# Substitutions in a minibinder against a RelE/ParE family toxin

A phenylalanine on one of the target's helices lay between the two helices that the binder presented to it. Nearby were leucines, a methionine, several glutamates and a strand bearing a tyrosine. The target was a type II toxin-antitoxin system RelE/ParE family toxin from an unclassified Aureispira, possibly a single domain of that protein, and the binder was a minibinder of 91 residues. All structures and binding outcomes described here were computed, and none was measured in an experiment.

Target sequence: MAKVTVKYSTRALNDLEEIEEYYNQYPSSKQMGQIFQQVEGLKVQPLRGRPIPELKDDKNIRHVNAGNYRVIYHVIAEYLLMILRVFHVRRQLNPNDDLDFNN

Starting binder sequence: QSAFRELFKRAIFAYKKYKEGGVEMERIRIRVLKKNEDLVRFLEDLIGEDDEIDDDDEDEGDEDAEVEVSVKVPKELAEAFKEAVEELNRQ

The two are predicted to dock like this:
């Protein structure tokens, strides 16, 4: 079985840097590990997340929860995922402003 | 500041810089506690190169067990990667 490739958008990388910087102050926190664990799970089951409610017509833009964060990802191809953003679960997502599918 | 945090920052920088590839890669073999494997795979996603060869027999062993992981990473980051994993294993 071919391995699923995971790529990260520039904005997702910036999100991860901010989250890591915050939780570096709390060494007992498992938040970063929960994010890593969920992304690994997507390599096994790319469609286990749900279509994001903000774009219900597009079944390829999906999310999973990882502790206090939503991992927003794009299923580009059978074996290719792009992590678009990693948002706090309480943040409201505006697809027109917050999603960029080109990097 | 820990070796993991240093590698995390360098990995993100390298990923942004080398998105198109064209950097010299080195294959390294590292021993990773099972509990840390997800983190190592995340770092591989950022700066590594996947191939179709499985690294090991995925036994669902004890989280304290070590597994040998073969990863292909930028040559300039190979030593930093080893140091970060060794630090993680000591924790």
């Amino acid at each position: 079985m071919a391995k699923v490739t995971v790529k990260y958008s520039t904005r997702a990388l910036n999100d991860l840097e901010e989250i890591e910087e915050y939780y570096n102050q709390y060494p007992s926190s498992k938040q970063m590990g929960q994010i890593f664990q969920q992304v690994e799970g997507l390599k096994v089951q790319p469609l286990r997340g749900r279509p994001i409610p903000e774009l219900k017509d597009d079944k390829n833009i999906r999310h999973v929860n990882a502790g206090n964060y939503r991992v927003i990802y794009h299923v580009i191809a059978e074996y290719l995922l792009m992590i678009l953003r990693v948002f706090h679960v309480r943040r409201q997502l505006n697809p027109n402003d917050d999603l960029d599918f080109n990097n | 500041q820990s070796a993991f945090r240093e590698l995390f920052k360098r990995a993100i920088f390298a990923y942004k810089k080398y998105k198109e590839g064209g950097v010299e890669m080195e294959r390294i073999r590292i021993r990773v506690l099972k509990k840390n494997e997800d983190l190592v795979r995340f770092l591989e996603d950022l700066i590594g190169e996947d191939d179709e060869i499985d690294d090991d027999d995925e036994d669902e062993g004890d989280e304290d067990a070590e597994v040998e992981v073969s990863v292909k990473v930028p040559k300039e980051l190979a030593e930093a990667f080893k140091e970060a994993v060794e630090e993680l294993n000591r924790q």

In the starting model, binder helix 1 reached from target Phe36 across Glu20, Glu17 and Leu13 to Tyr8. Binder helix 2 lay against target Phe36, Glu40 and Tyr8. Each trial was made on the running best, initially this design, and compared with it.

## Both helices around target Tyr8 and Phe36

Trial 1 made the substitution K19I, and computed binding went down. Binder Lys19, in helix 1, had only grazed target Thr10 and Asn103. Isoleucine removed its charge and flexibility, but the variant could not be placed reliably on the target, and such marginal contacts did not explain the loss.

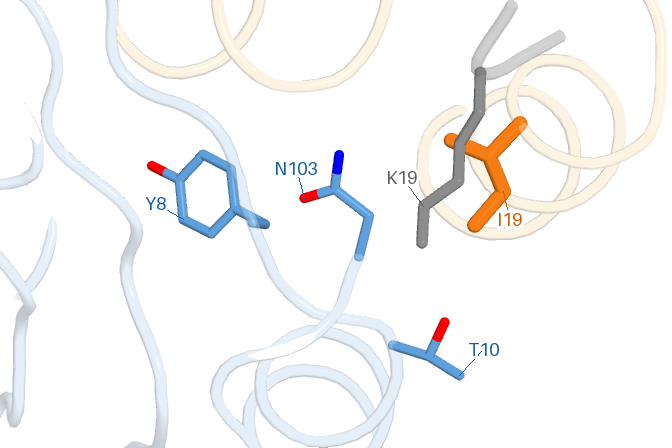
K19I is shown with the old side chain in gray, the new one in orange, and target Tyr8, Thr10 and Asn103 in blue. These views use one predicted model apiece and draw its polar contacts as dashes; a bond that most other predictions lack is treated as absent in the text.

In trial 2, F42S gave a far poorer predicted binder. Binder Phe42 had projected from helix 2 onto target Tyr8, Leu16 and Phe36, linking the strand to both target helices. No dependable arrangement was found for the variant, whose small, polar serine probably left this hydrophobic patch uncovered.

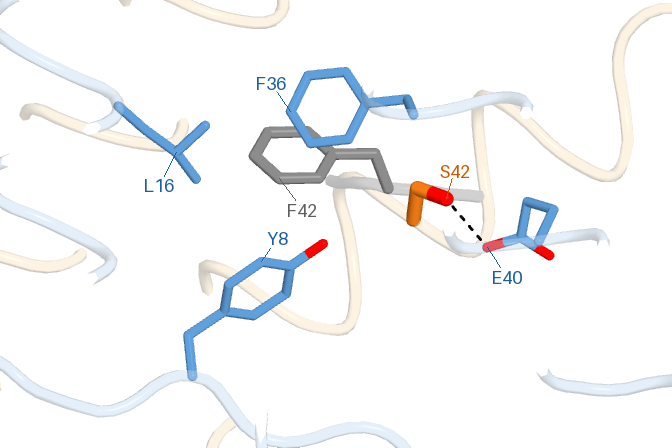
F42S is shown with target Tyr8, Leu16, Phe36 and Glu40.

Trial 3 combined F13R and Y15E in helix 1, and predicted binding was weaker. Binder Phe13 had made no lasting target contact, whereas Tyr15 had rested against target Tyr8 and Leu13 and hydrogen-bonded to the Tyr8 backbone. Both aromatic residues became charged ones and the new complex was uncertain, so their effects could not be separated.

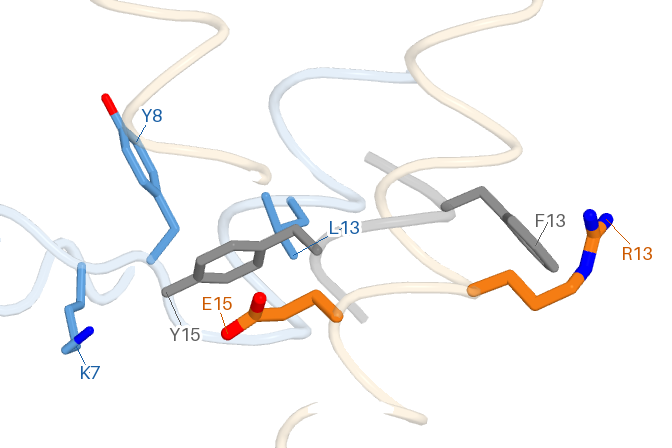
Y15E and F13R are shown with target Lys7, Tyr8 and Leu13.

L46Y, in trial 4, was strongly disfavored by the calculation. Binder Leu46, in helix 2, had lain against target Tyr8. The variant's position was unresolved, but a rigid ring with a polar tip may have been too large for the space beside that tyrosine.

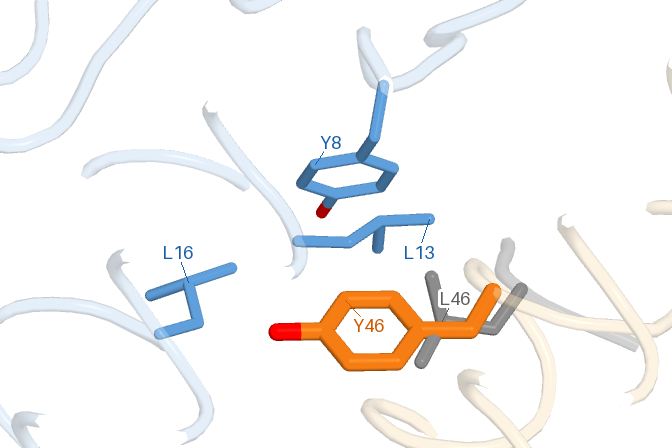
L46Y is shown with target Tyr8, Leu13 and Leu16.

With F8H and L39A together in trial 5, computed binding fell sharply. Binder Phe8 in helix 1 had touched target Leu16, Glu17, Glu20 and Met32, while binder Leu39 in helix 2 had met target Phe36. Both substitutions reduced hydrophobic surface, a plausible cause, although neither was isolated and the new contacts could not be assigned.

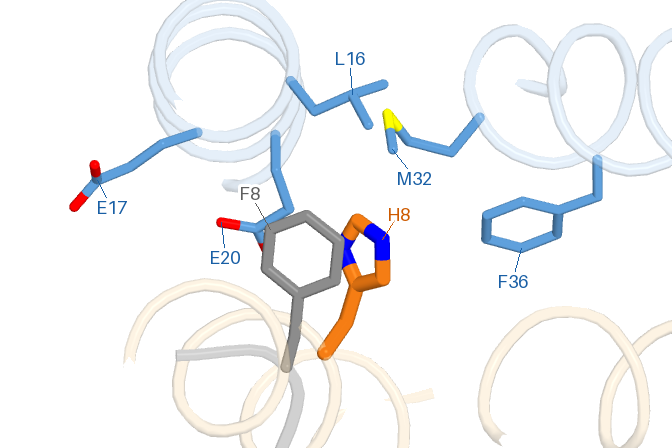
F8H is shown with target Leu16, Glu17, Glu20, Met32 and Phe36.

Trial 6 introduced I12L, and the variant was expected to be a weaker binder. Binder Ile12, in helix 1, had sat against target Leu13 and Glu17. Leucine has the same size but branches farther from the backbone, which suggested that shape mattered here, though the model was too uncertain to show how.

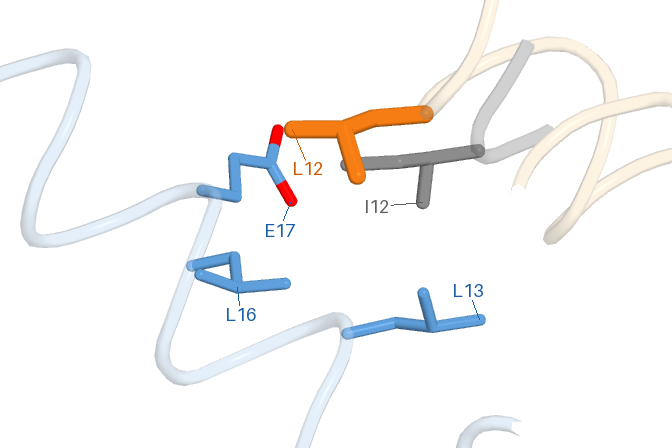
I12L is shown with target Leu13, Leu16 and Glu17.

Pairing Y15E with K19L in trial 7 produced a poorer predicted binder. Helix 1 lost the ring that had met target Tyr8 and Leu13, along with the lysine near target Thr10, and no trustworthy binding geometry emerged. A carboxylate beside hydrophobic target residues may have been costly, but Y15E was never tested alone.

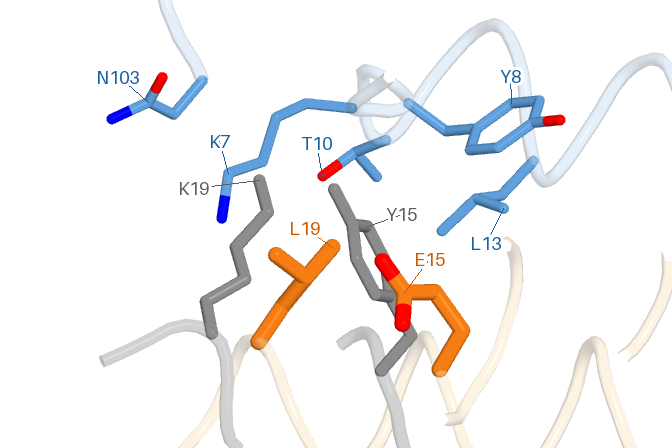
Y15E and K19L are shown with target Lys7, Tyr8, Thr10, Leu13 and Asn103.

In trial 8, L46W made predicted binding much weaker. Tryptophan replaced the binder leucine that had contacted target Tyr8, and the complex was again poorly defined. Taken with L46Y, this suggested that the site had little room for large aromatic side chains.

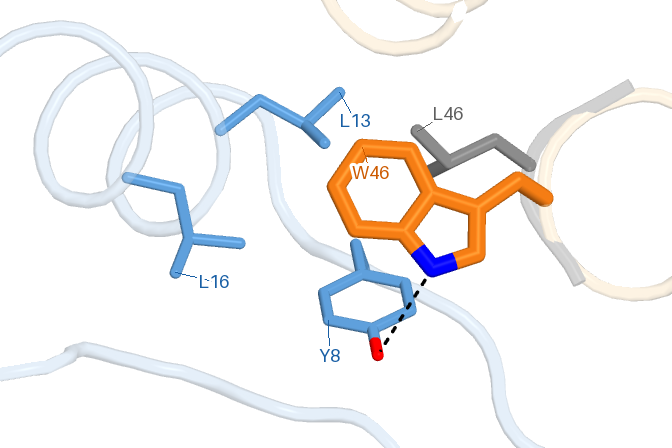
L46W is shown with target Tyr8, Leu13 and Leu16.

## Along binder helix 1

Trial 9 made Y15G, and computed binding went up greatly, so the variant became the running best. Binder Tyr15 had engaged target Tyr8 and Leu13, whereas glycine only brushed Leu13, and the binder shifted on the target. Binder Phe4 gained contact with target Met32 and Gly33. Binder Arg5 gave up its salt bridge to target Glu20 and its contact with Asn24, and hydrogen-bonded to the backbone of target Tyr23.

Glycine usually destabilizes a helix, so the benefit probably came from the space it freed. The tyrosine may have propped helix 1 away from a better fit, which the longer, charged glutamate would not necessarily have allowed either.

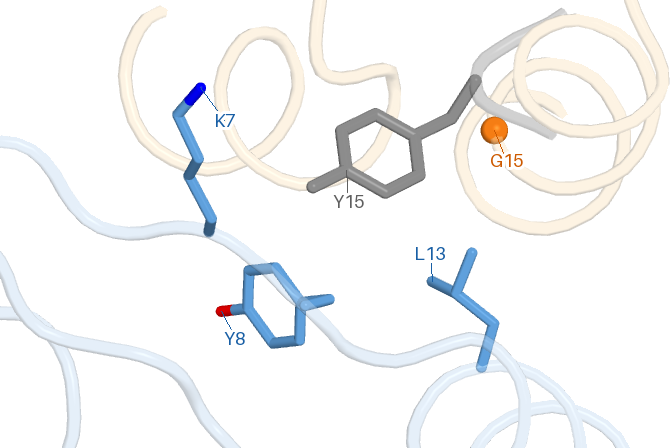
Y15G is shown with target Lys7, Tyr8 and Leu13.

E6M, added to the Gly15 design in trial 10, was disfavored by the calculation. Neither glutamate nor methionine at binder position 6 touched the target consistently. Nevertheless, binder Arg5 lost its packing and backbone hydrogen bond with target Pro27, and binder Phe42 lost contact with target Glu40. The effect appeared to be indirect, by a route the contacts did not reveal.

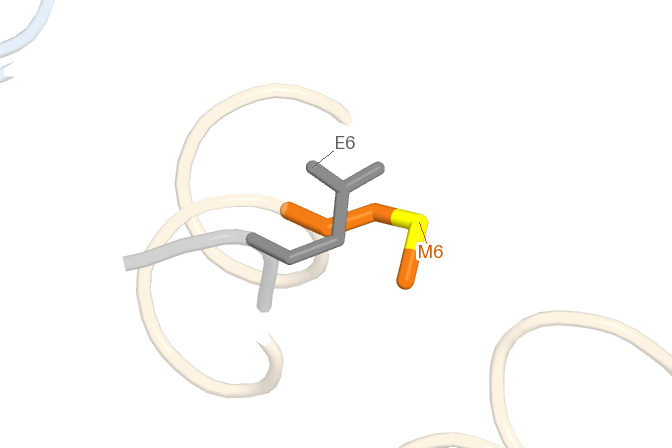
E6M is shown with no target residue close enough to be drawn.

Trial 11 tested K19L alone, and predicted binding was weaker. In the shifted running best, binder Lys19 lay along target Ser9, Thr10 and Leu13 and hydrogen-bonded to the Tyr8 backbone and to Asn103. It had thus taken over a backbone partner of the former Tyr15. Leucine, whose side chain cannot donate hydrogen bonds, kept only the Thr10 contact.

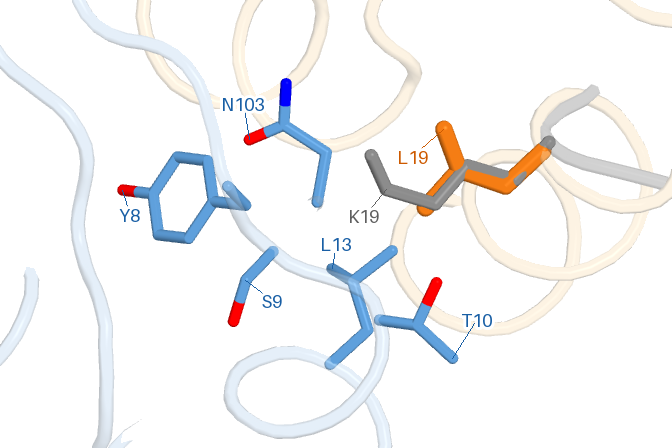
K19L is shown with target Tyr8, Ser9, Thr10, Leu13 and Asn103.

K19Y in trial 12 yielded a far poorer predicted binder. The lysine's network around target Tyr8 and Thr10 gave way to a complex that could not be modelled with confidence. Tyrosine can donate a hydrogen bond, but its stiff, neutral ring presumably could not stand in for a flexible chain ending in a charged amine.

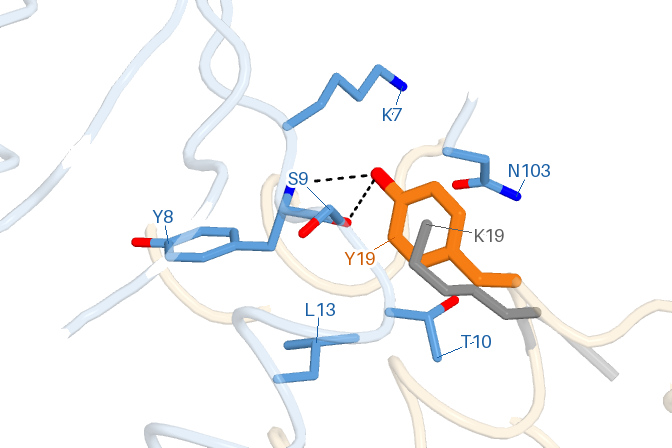
K19Y is shown with target Lys7, Tyr8, Ser9, Thr10, Leu13 and Asn103.

## Binder helix 2 and the target loop around Pro27

Trial 13 combined L46I and E49V, which were favored by the calculation and carried forward together. Binder Ile46 contacted target Tyr8, as leucine had, while position 49, in the loop after helix 2, had no persistent target contact before or after. The contacts did not explain the gain or identify its source, although they were consistent with a compact aliphatic residue suiting position 46.

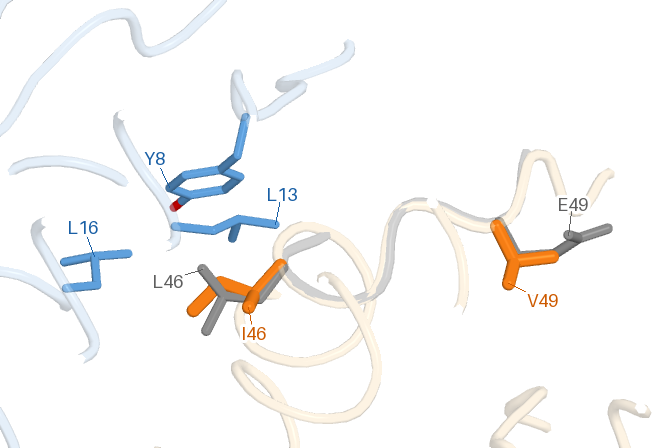
L46I and E49V are shown with target Tyr8, Leu13 and Leu16.

When R5Q and F42L were made in trial 14, computed binding dropped steeply. Binder Arg5 had rested on target Pro27 and hydrogen-bonded to the backbones of Tyr23, Tyr26, Pro27 and Ser29, but the shorter glutamine reached only Tyr23. At binder position 42, leucine kept target Phe36 and exchanged Val39 for Glu40.

The surrounding packing also changed. Binder Phe8 and Ile46 gained contact with target Phe36, binder Leu39 lost it, and binder Phe4 left target Met32. The lost loop bonds, the smaller side chain at position 42, or both could have been responsible.

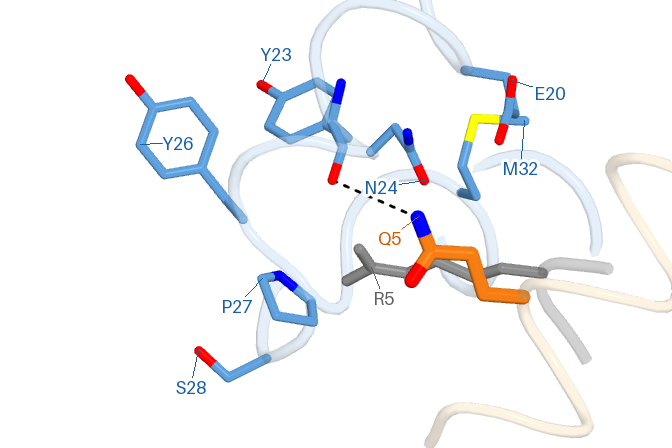
R5Q is shown with target residues including Tyr23, Asn24, Tyr26 and Pro27.

## The target helix bearing Glu17 and Glu20

In trial 15, the K16R variant was expected to be a much weaker binder. Like lysine, arginine at this helix 1 position lay against target Leu13 and Glu17, hydrogen-bonded to Asn14 and formed a salt bridge with Glu17. The unchanged contacts offered no explanation, and keeping the positive charge was evidently not sufficient.

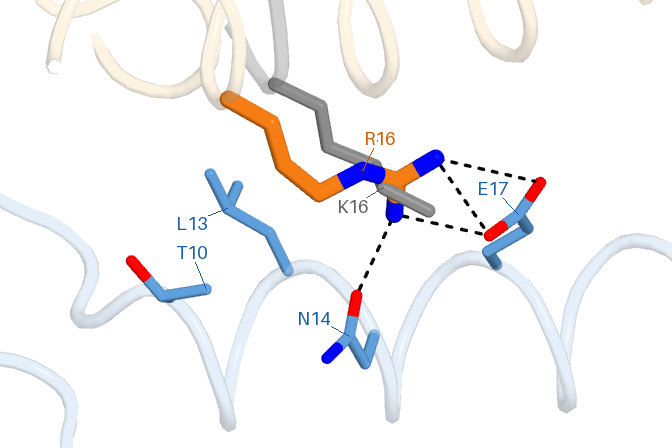
K16R is shown with target Thr10, Leu13, Asn14 and Glu17.

Trial 16 introduced I12F, and predicted binding was far weaker. Binder Ile12 had contacted target Leu16 and Glu17, and phenylalanine added Glu20. However, binder Arg5 lost its bond to the target Pro27 backbone and returned to Glu20 and Asn24, while binder Phe4 left target Met32 and Gly33. The larger ring seemed to push helix 1 back toward its starting arrangement.

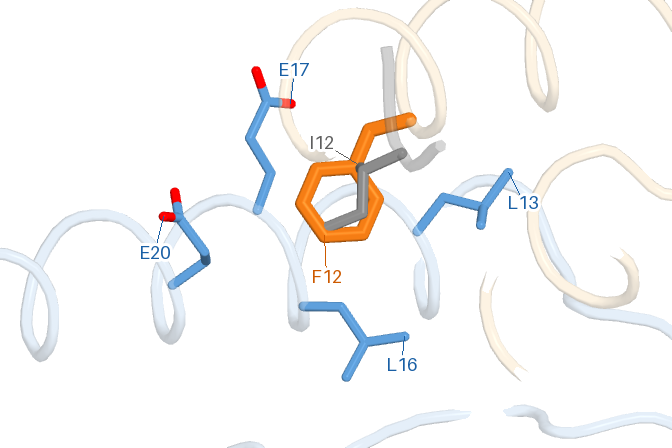
I12F is shown with target Leu13, Leu16, Glu17 and Glu20.

## Target Phe36 and the segment from Tyr8 to Thr10

L39F in trial 17 gave a better predicted binder, which became the running best. Both leucine and phenylalanine at this helix 2 position met target Phe36, and the only other change was that binder Phe8 lost contact with target Leu16. A broader, aromatic surface against the Phe36 ring was a plausible source of the gain.

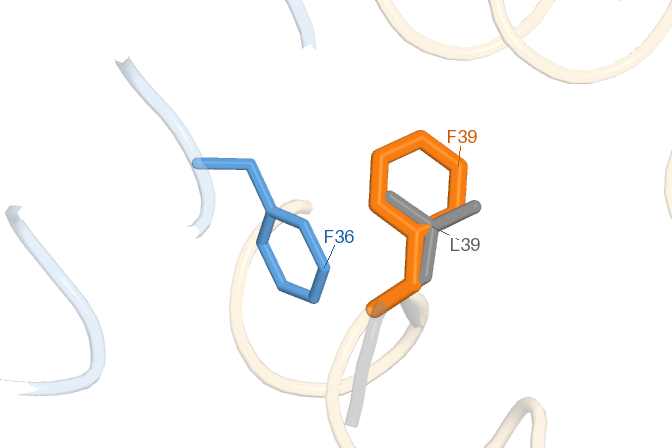
L39F is shown with target Phe36.

Trial 18 repeated K19L on the Phe39 design, where it was strongly disfavored by the calculation. Binder Lys19 had hydrogen-bonded to the target Tyr8 backbone and touched Ser9, Thr10 and Leu13, whereas leucine again retained only Thr10. Binder Arg5 also lost contact with target Met32. The repeated loss supported a role for the lysine in securing this end of helix 1.

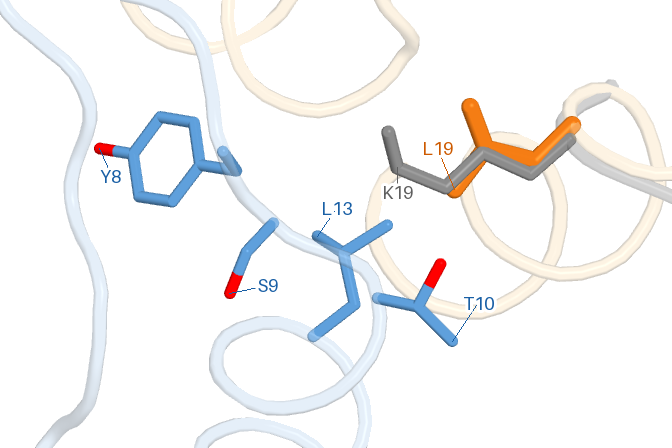
K19L is shown with target Tyr8, Ser9, Thr10 and Leu13.

## The interface as a whole

The best design overall came from trial 17 and carried Y15G, L39F, L46I and E49V. Its interface was modelled with confidence, and it was expected to be a much stronger binder than the starting design.

Final binder sequence: QSAFRELFKRAIFAGKKYKEGGVEMERIRIRVLKKNEDFVRFLEDIIGVDDEIDDDDEDEGDEDAEVEVSVKVPKELAEAFKEAVEELNRQ

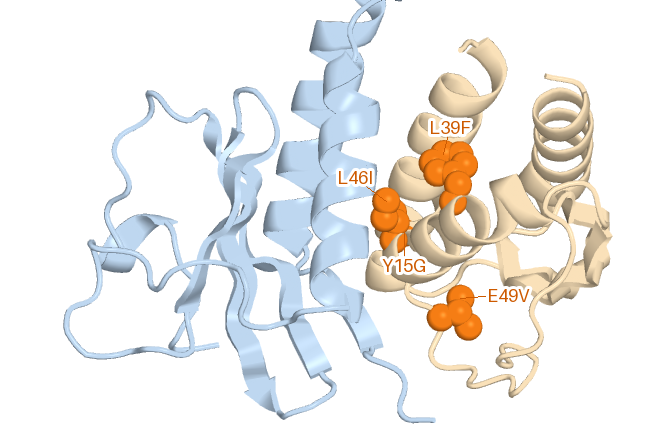
The whole final complex is shown with the target in pale blue, the binder in pale orange, and the side chains that differ from the start as orange spheres.

The predictions favored an aromatic cluster around target Phe36 and Met32, supplied by binder Phe4, Phe8, Phe39 and Phe42. Beside it they favored compact aliphatic side chains, with binder Ile12 against target Leu16 and isoleucine or leucine at binder position 46 against target Tyr8. At binder position 15, glycine was much preferred to tyrosine, apparently because it let helix 1 settle differently.

Around this core, the favored design used long, basic side chains. Binder Arg5 bonded to the target backbone around Pro27, Lys16 paired with target Asn14 and Glu17, and Lys19 reached the target Tyr8 backbone. Binder Asp45 and Asp50 added salt bridges to target Lys43 and Lys7, respectively, although neither was varied.

The calculations argued against serine at binder position 42, large rings at 12 or 46, and hydrophobic or aromatic replacements for Lys19. Even the conservative I12L and K16R were disfavored, as was E6M away from the contact surface. Overall, the predictions favored side chains sized to let the hydrophobic core and the hydrogen bonds at both ends of helix 1 form together.